The target is CarD, an RNA polymerase-binding transcription factor from Bacillota: MFNVGDKVVYPMHGAGIIESIEEREVLGEISQYYVMHLPVGNMKLFIPLKNVENLGLRQVISPSMVKDVLEVLKTKDTATTLAWNRRYRANLEKIKSGHNILFEVANVVRSLAQRESEKGLSTGEKKMYENACQILISELVLTEGSEEAAVRQWVSKALA

The starting design is a 66-residue minibinder: MTYKEQGREVVRELIEEGGPDLPEDIRRAAEEGLKKLLKVEDEEDQEIILSYLYVLYNSWRLAREQ

A model of the two together, with the target as the first chain:
């Protein structure tokens, strides 16, 4: 259960703030919802209270962990012989995981950034990279209370 | 991407990822939700229906990971 003002991560979408609890009728059924605003991407989500424990929501990471997350971005990948399809699926599963682990998302961002610089990304990989970056940046923004532009610079510098 | 385009995308992903193992009640709920999303003109109502589709997808995925 979450309170208004909580900084929460929603799997596959990123971090936001619970702004209110509202009663709404959706598809003919009246229920209570958390109204959550995700400032990176400017998205609003209505999360039914009755399902909240089944959705993999969690609080944002501690500010003390931000350095460790950024260090993941600096790690150099070893070359792999895995087929493109297997790498793509592995990365997709990390982003779509209900376990919602930011270090796994950071690994995806690092791997795709290195591949972009070496070989370029497929259309599907570019979309995955943008999504992974949005998730990572949104959580760092909310954890630090920092501007999106500043966090984007931290990530860019770490990947350089 | 519009809310309607996002709705098509999430339902497509749910159906493709679930394949033959996707429970029929989940498939029907997703298809009905998308059908309503495509007919609704009010943007706030579109956001609510789209959010419902995301909840349906996430709940199904989490149940599989157990």
């Amino acid at each position: 259960m979450f309170n208004v003002g909580d900084k929460v991560v929603y799997p596959m979408h990123g971090a936001g703030i619970i702004e209110s609890i509202e009663e709404r009728e959706v598809l003919g059924e009246i229920s209570q919802y958390y109204v959550m605003h995700l400032p990176v991407g400017n998205m609003k989500l209505f999360i039914p209270l009755k399902n909240v424990e089944n959705l993999g929501l969690r609080q944002v990471i501690s500010p003390s962990m931000v350095k460790d997350v950024l260090e993941v971005l600096k790690t150099k990948d070893t070359a792999t012989t895995l087929a493109w399809n297997r790498r793509y699926r592995a990365n997709l599963e990390k982003i779509k995981s209900g376990h919602n682990i930011l270090f796994e998302v950071a690994n995806v961002v690092r791997s795709l950034a290195q591949r972009e610089s070496e070989k370029g990304l497929s259309t599907g990989e570019k979309k995955m990279y943008e999504n992974a970056c949005q998730i990572l940046i949104s959580e760092l923004v909310l954890t630090e209370g920092s501007e999106e532009a500043a966090v984007r610079q931290w990530v860019s510098k770490a990947l350089a | 991407m519009t809310y309607k385009e996002q709705g098509r995308e999430v339902v497509r992903e749910l159906i493709e990822e679930g394949g033959p193992d996707l429970p029929e009640d989940i498939r029907r709920a997703a298809e009905e939700g998308l059908k309503k999303l495509l007919k609704v003109e009010d943007e706030e109502d579109q956001e609510i229906i789209l959010s419902y589709l995301y909840v349906l997808y996430n709940s199904w995925r989490l149940a599989r990971e157990q």

The binder lays its third helix across a site built mostly from strands and loops. There CarD offers hydrophobic side chains, including Met12, Val26, Leu27, Leu45, Phe46 and Leu55, along with the positively charged Arg24, Lys44 and Lys96. All structures and binding effects here are computed predictions, with no experiment behind them. Each mutant is made from the best design so far, the incumbent, and compared with it.

Q: What does Tyr54Thr, in the binder's helix 3, do?

A: It is predicted to impair binding. Tyr54 rests against target His13 and Leu45, whereas the threonine mutant cannot be placed reliably on CarD. A short, branched side chain probably cannot replace the ring's broad surface. Tyr54 stays.

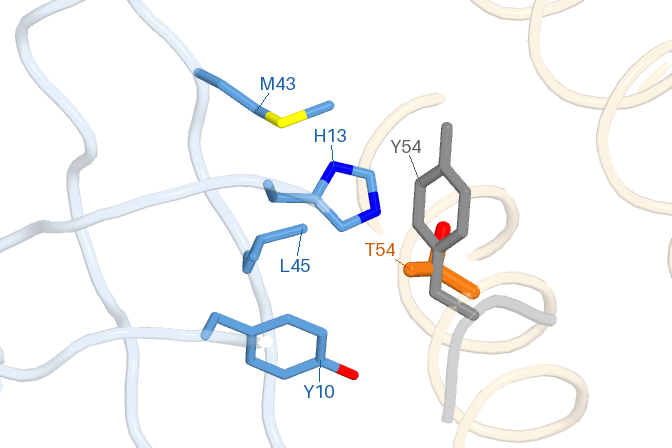
Tyr54Thr, with the old side chain gray, the new one orange, and target Tyr10, His13, Met43 and Leu45 blue. Throughout, dashed lines are the polar contacts of just the one model drawn; the text goes by what most predictions agree on, which may be fewer bonds.

Q: How does Leu62Tyr, two turns along the same helix, fare?

A: It is expected to enhance affinity and becomes the incumbent. Leucine touches target Leu55 and Gly98; tyrosine keeps both and adds Asn54 and Gly56. Glycines leave the backbone accessible, so a flat ring plausibly covers these loops better.

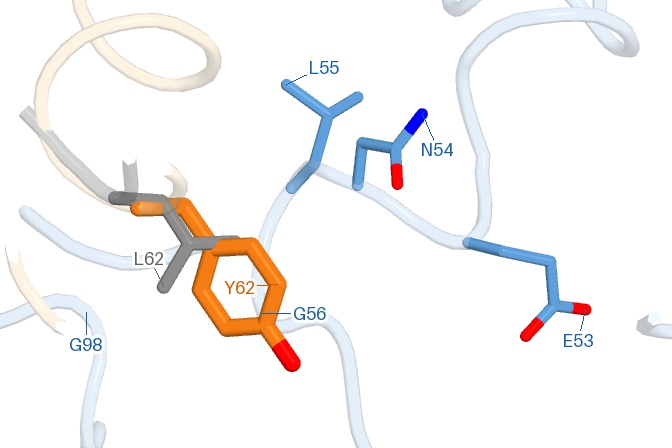
Leu62Tyr beside target Asn54, Leu55, Gly56 and Gly98.

Q: What about Met1Phe, at the binder's N-terminus?

A: The edit is predicted to be neutral. Neither side chain makes lasting contact with CarD, so the ring seems to have nothing to work with. Met1 remains.

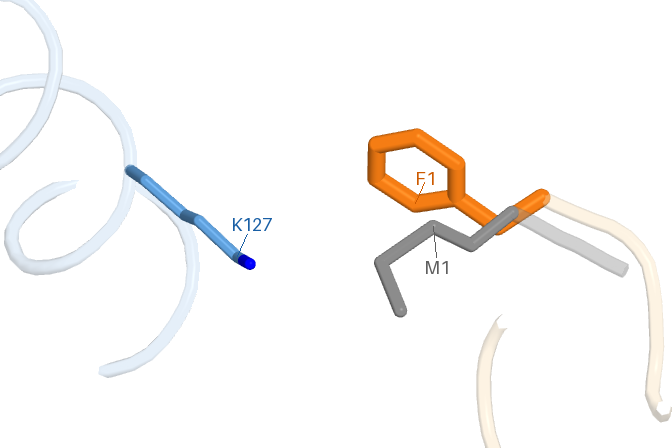
Met1Phe with target Lys127.

Q: What follows from Glu47Asp, early in helix 3?

A: This mutant scores far below the incumbent and is dropped. Both acids lie against target Lys44, but binder Tyr54 loses its contact with target Met43. Aspartate is shorter and less suited to a helix, so it may disturb how this stretch sits despite keeping the charge.

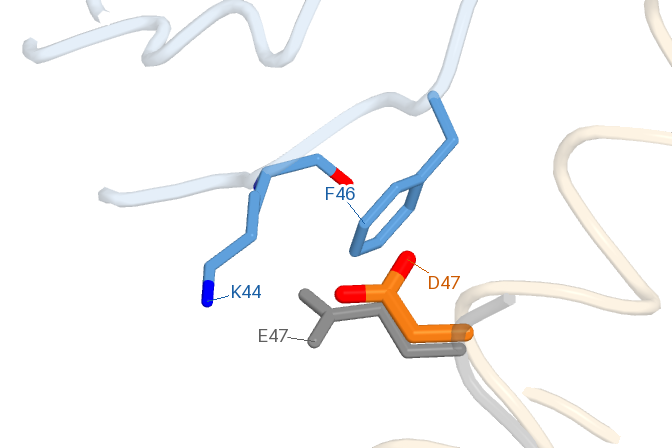
Glu47Asp beside target Lys44 and Phe46.

Q: And the same exchange in helix 1, Glu9Asp?

A: Here it is predicted to be beneficial, and Asp9 is carried forward. Glu9 pairs with target Lys127 in the starting design, but it has no stable target partner in the incumbent, and aspartate finds none either. The contacts do not explain the gain.

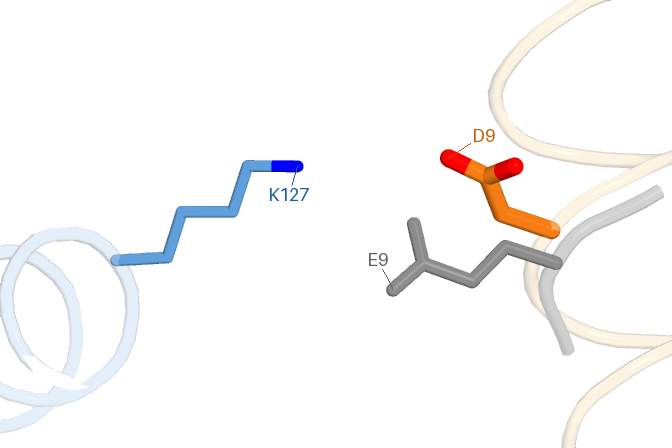
Glu9Asp with target Lys127.

Q: How does Glu65Asn, at the end of helix 3, compare?

A: It is expected to reduce affinity, so Glu65 stays. Glutamate leans on target Ser97 and hydrogen-bonds to the backbone of Gly98, though it sits near the like charge of target Glu93. Asparagine only grazes target His99. The lost contacts are a tempting explanation, but a single substitution cannot establish that they are needed.

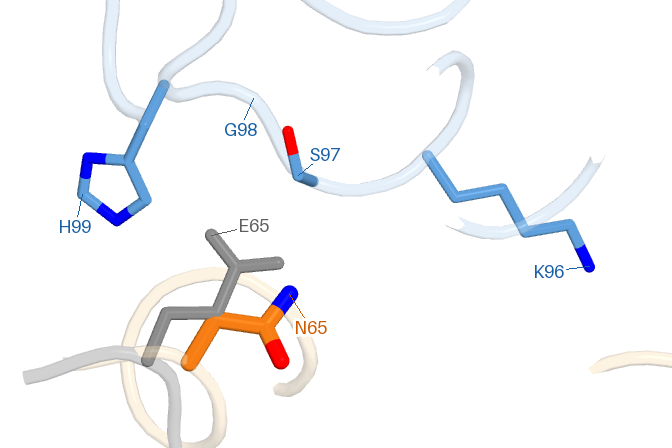
Glu65Asn near target Ser97, Gly98 and His99.

Q: What happens with an aromatic ring early in helix 3, Glu47Tyr?

A: It is predicted to be very harmful and is set aside. Tyrosine still touches target Lys44 and even adds a hydrogen bond to its backbone, but it carries no negative charge to complement the lysine. Together with the aspartate mutant, this suggests that the position needs both glutamate's charge and its shape.

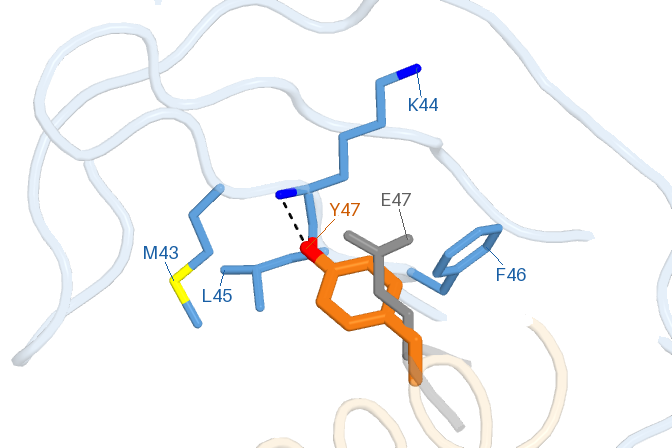
Glu47Tyr beside target Met43, Lys44, Leu45 and Phe46.

Q: What does lengthening an amide in helix 3, Asn58Gln, do?

A: It is predicted to improve binding and joins Tyr62 and Asp9 in the incumbent. Asparagine contacts only target Tyr10. Glutamine also reaches target Pro11 and Leu55 and hydrogen-bonds to the Leu55 backbone, while binder Tyr54 gains a backbone hydrogen bond to target Tyr10. The extra methylene apparently brings the amide within range of a new partner.

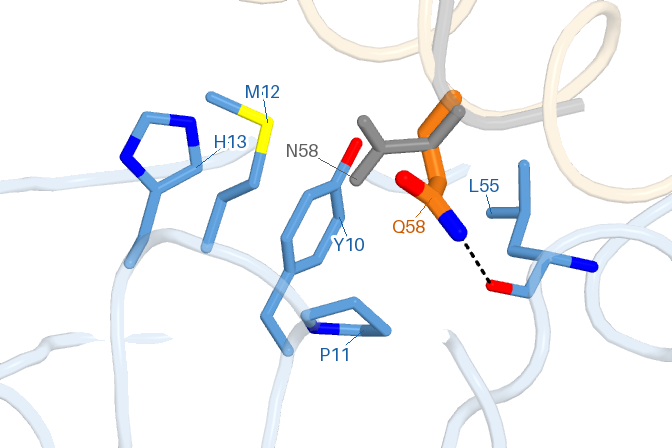
Asn58Gln among target Tyr10, Pro11, Met12 and Leu55.

Q: And next door, Ser59Ala?

A: It is predicted to be harmless, but brings no gain and is not kept. Either small side chain just brushes target Asn54 and Leu55, so the hydroxyl seems dispensable. Binder Arg61 loses its salt bridge to target Glu93 at no evident cost.

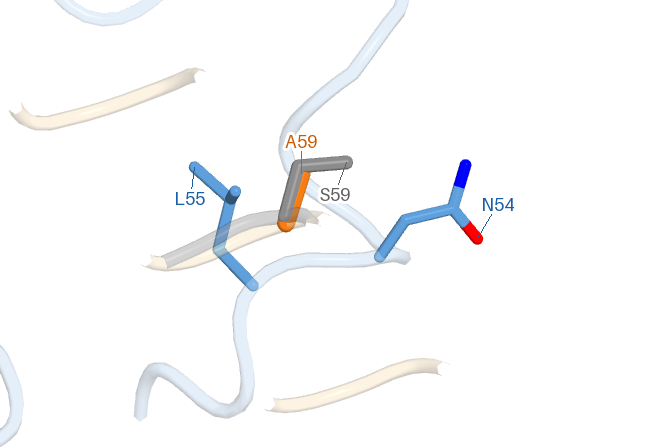
Ser59Ala near target Asn54 and Leu55.

Q: Back at the end of helix 3, what comes of Glu65Tyr?

A: It scores about level with the incumbent, which stands. Tyrosine keeps the contact with target Ser97 and trades the Gly98 hydrogen bond for packing and a hydrogen bond with target Glu93. Binder Glu17 gains packing against target Lys96. Binder Arg61 picks up target Met12 and escapes the charge of Lys96, but loses its bridge to Glu93. These shifts may simply cancel.

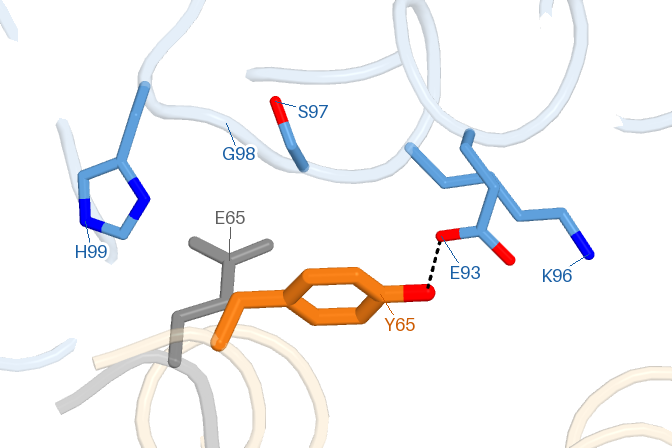
Glu65Tyr near target Glu93, Lys96, Ser97 and Gly98.

Q: What about a shorter acid there, Glu65Asp?

A: This too is predicted to be neutral, and Glu65 is retained. Aspartate has no persistent target contact, and binder Arg61 shifts as in the tyrosine mutant. The contacts with target Ser97 and Gly98 thus look expendable, which leaves the asparagine result, obtained before Gln58 was present, unexplained.

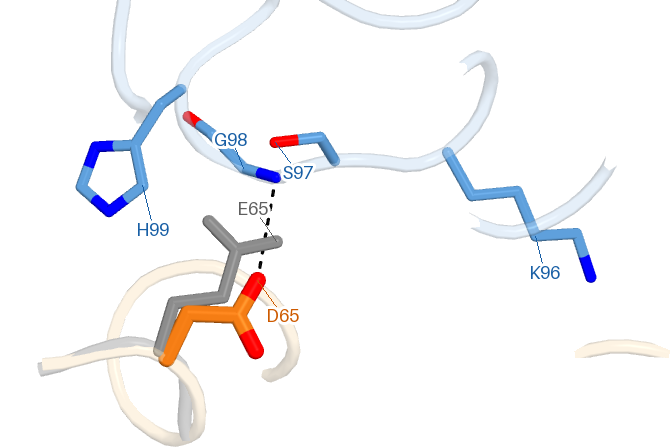
Glu65Asp near target Lys96, Ser97, Gly98 and His99.

Q: How does the design respond to Glu13Ile, in helix 1?

A: The edit is predicted to be strongly deleterious and is discarded. Glu13 only skims target Met12 and Lys96, yet with isoleucine the model finds no convincing arrangement of the complex. Losing an acid near Lys96, or placing a beta-branched residue in the helix, could be responsible.

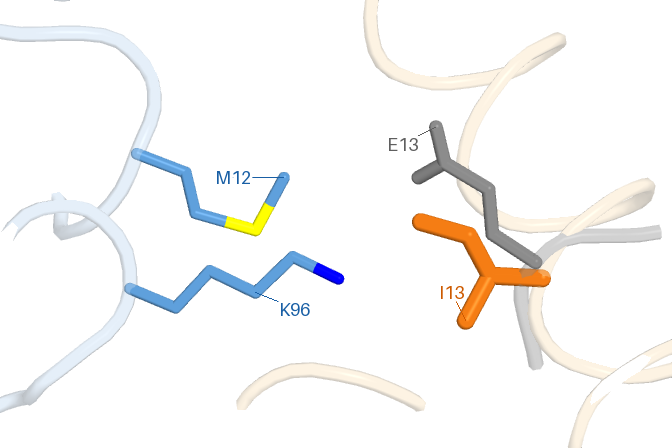
Glu13Ile laid onto the earlier design's pose, with target Met12 and Lys96.

Q: What is the effect of Ser51Pro, within helix 3?

A: It is expected to reduce affinity sharply. Ser51 nestles against target Leu45 and Phe46 and hydrogen-bonds to the Phe46 backbone; the proline mutant has no dependable placement on CarD. Proline lacks both the hydroxyl and a backbone NH, so it likely removes that bond and distorts the main binding helix. Ser51 stays.

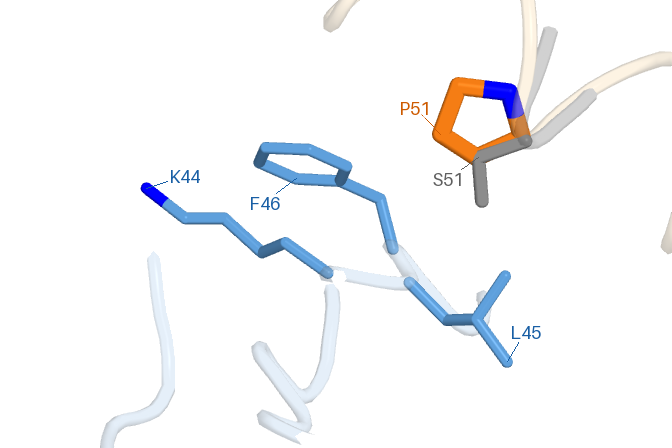
Ser51Pro laid onto the earlier design's pose, with target Lys44, Leu45 and Phe46.

Q: Returning to helix 1, where does Glu13Gly land?

A: It scores far below the incumbent, so Glu13 remains. The light contacts with target Met12 and Lys96 vanish, as does the bridge from binder Arg61 to target Glu93, though neutral mutants lose that bridge too. Glycine and isoleucine both remove a charge and can weaken a helix, so either effect may matter more than direct contact.

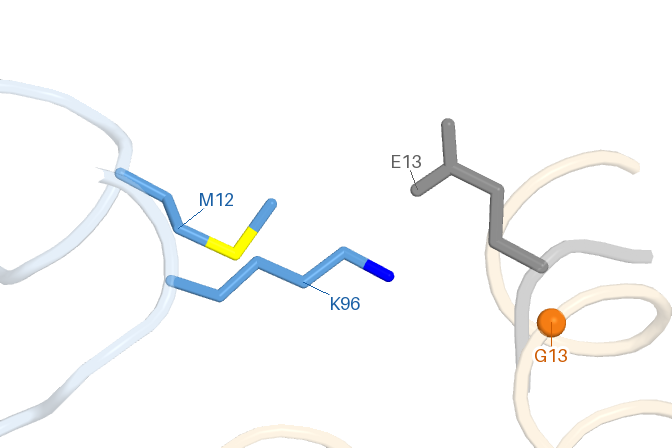
Glu13Gly near target Met12 and Lys96.

Q: What does Asp45Glu, near the start of helix 3, do?

A: It is predicted to be helpful and gives the new incumbent. Neither residue holds a contact with CarD. Farther along, binder Arg61 loses both its bridge to target Glu93 and its close approach to the charge of target Lys96. Glutamate's greater preference for helices may steady the binder, but the contacts leave the cause open.

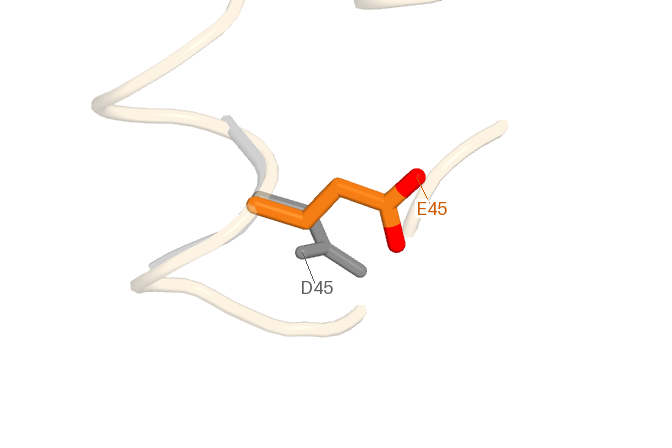
Asp45Glu, with no target residue close enough to draw.

Q: How does Ser59Asn, later in that helix, turn out?

A: It is predicted to impair binding severely and is not adopted. Asparagine adds only a faint touch on target Asn51 to those on Asn54 and Leu55. Elsewhere, binder Tyr54 loses its backbone hydrogen bond to target Tyr10, binder Tyr62 leaves target Leu55, and binder Arg61 again meets the charges of target Glu93 and Lys96. Since alanine is tolerated, the larger amide may be nudging the helix out of place.

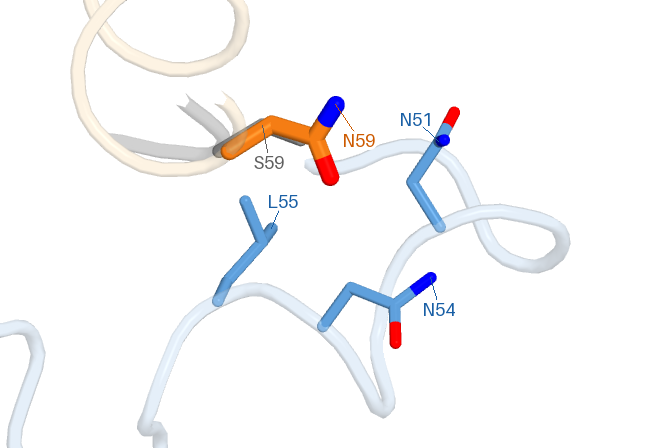
Ser59Asn near target Asn51, Asn54 and Leu55.

Q: And Arg61Phe, also in helix 3?

A: It is expected to reduce affinity greatly, and Arg61 stays. Arginine lies against target Met12 and Lys96 and hydrogen-bonds to the Lys96 backbone; phenylalanine keeps only the Lys96 packing. Binder Glu17 also loses its salt bridge to that lysine, binder Tyr54 its contact with target Met43, and binder Glu65 its bond to target Gly98. Arginine's reach and hydrogen-bond donors probably help seat the wider interface.

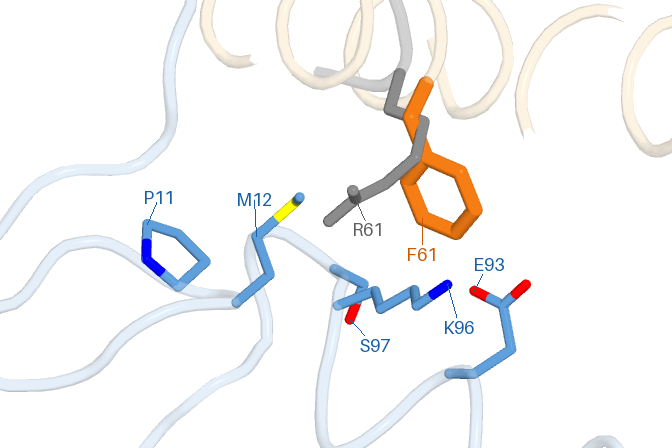
Arg61Phe among target Met12, Glu93, Lys96 and Ser97.

The best design combines Glu9Asp, Asp45Glu, Asn58Gln and Leu62Tyr, and is predicted to bind far better than the start: MTYKEQGRDVVRELIEEGGPDLPEDIRRAAEEGLKKLLKVEDEEEQEIILSYLYVLYQSWRYAREQ

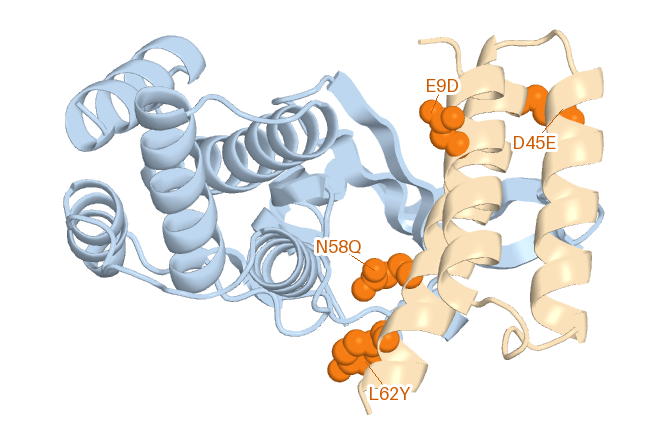
The final complex, with the target pale blue, the binder pale orange, and side chains that differ from the start as orange spheres.

So what does CarD want from a binder? The predictions favor an unbroken helix that covers its hydrophobic patches and hydrogen-bonds to its exposed backbone. Binder Ser51, Gln58 and Arg61 supply such bonds to target Phe46, Leu55 and Lys96, using a small hydroxyl, a long amide and a long basic side chain. Tyrosine is favored at binder position 54, against target His13, Met43 and Leu45, and at 62, over the loops bearing target Gly56 and Gly98. Binder Ile48, Tyr52 and Val55 add packing, and Glu17 and Glu44 pair with target Lys96 and Arg24, though no mutant tests these positions.

The predictions also favor glutamate at binder positions 13 and 47, near target lysines, and a small residue at 59. Binder Asp9 and Glu45 are preferred without steady target contact, while position 65 accepts glutamate, aspartate or tyrosine. The edits they argue against are proline at 51, threonine at 54, phenylalanine at 61, asparagine at 59 or 65, isoleucine or glycine at 13, and tyrosine or even the closely related aspartate at 47.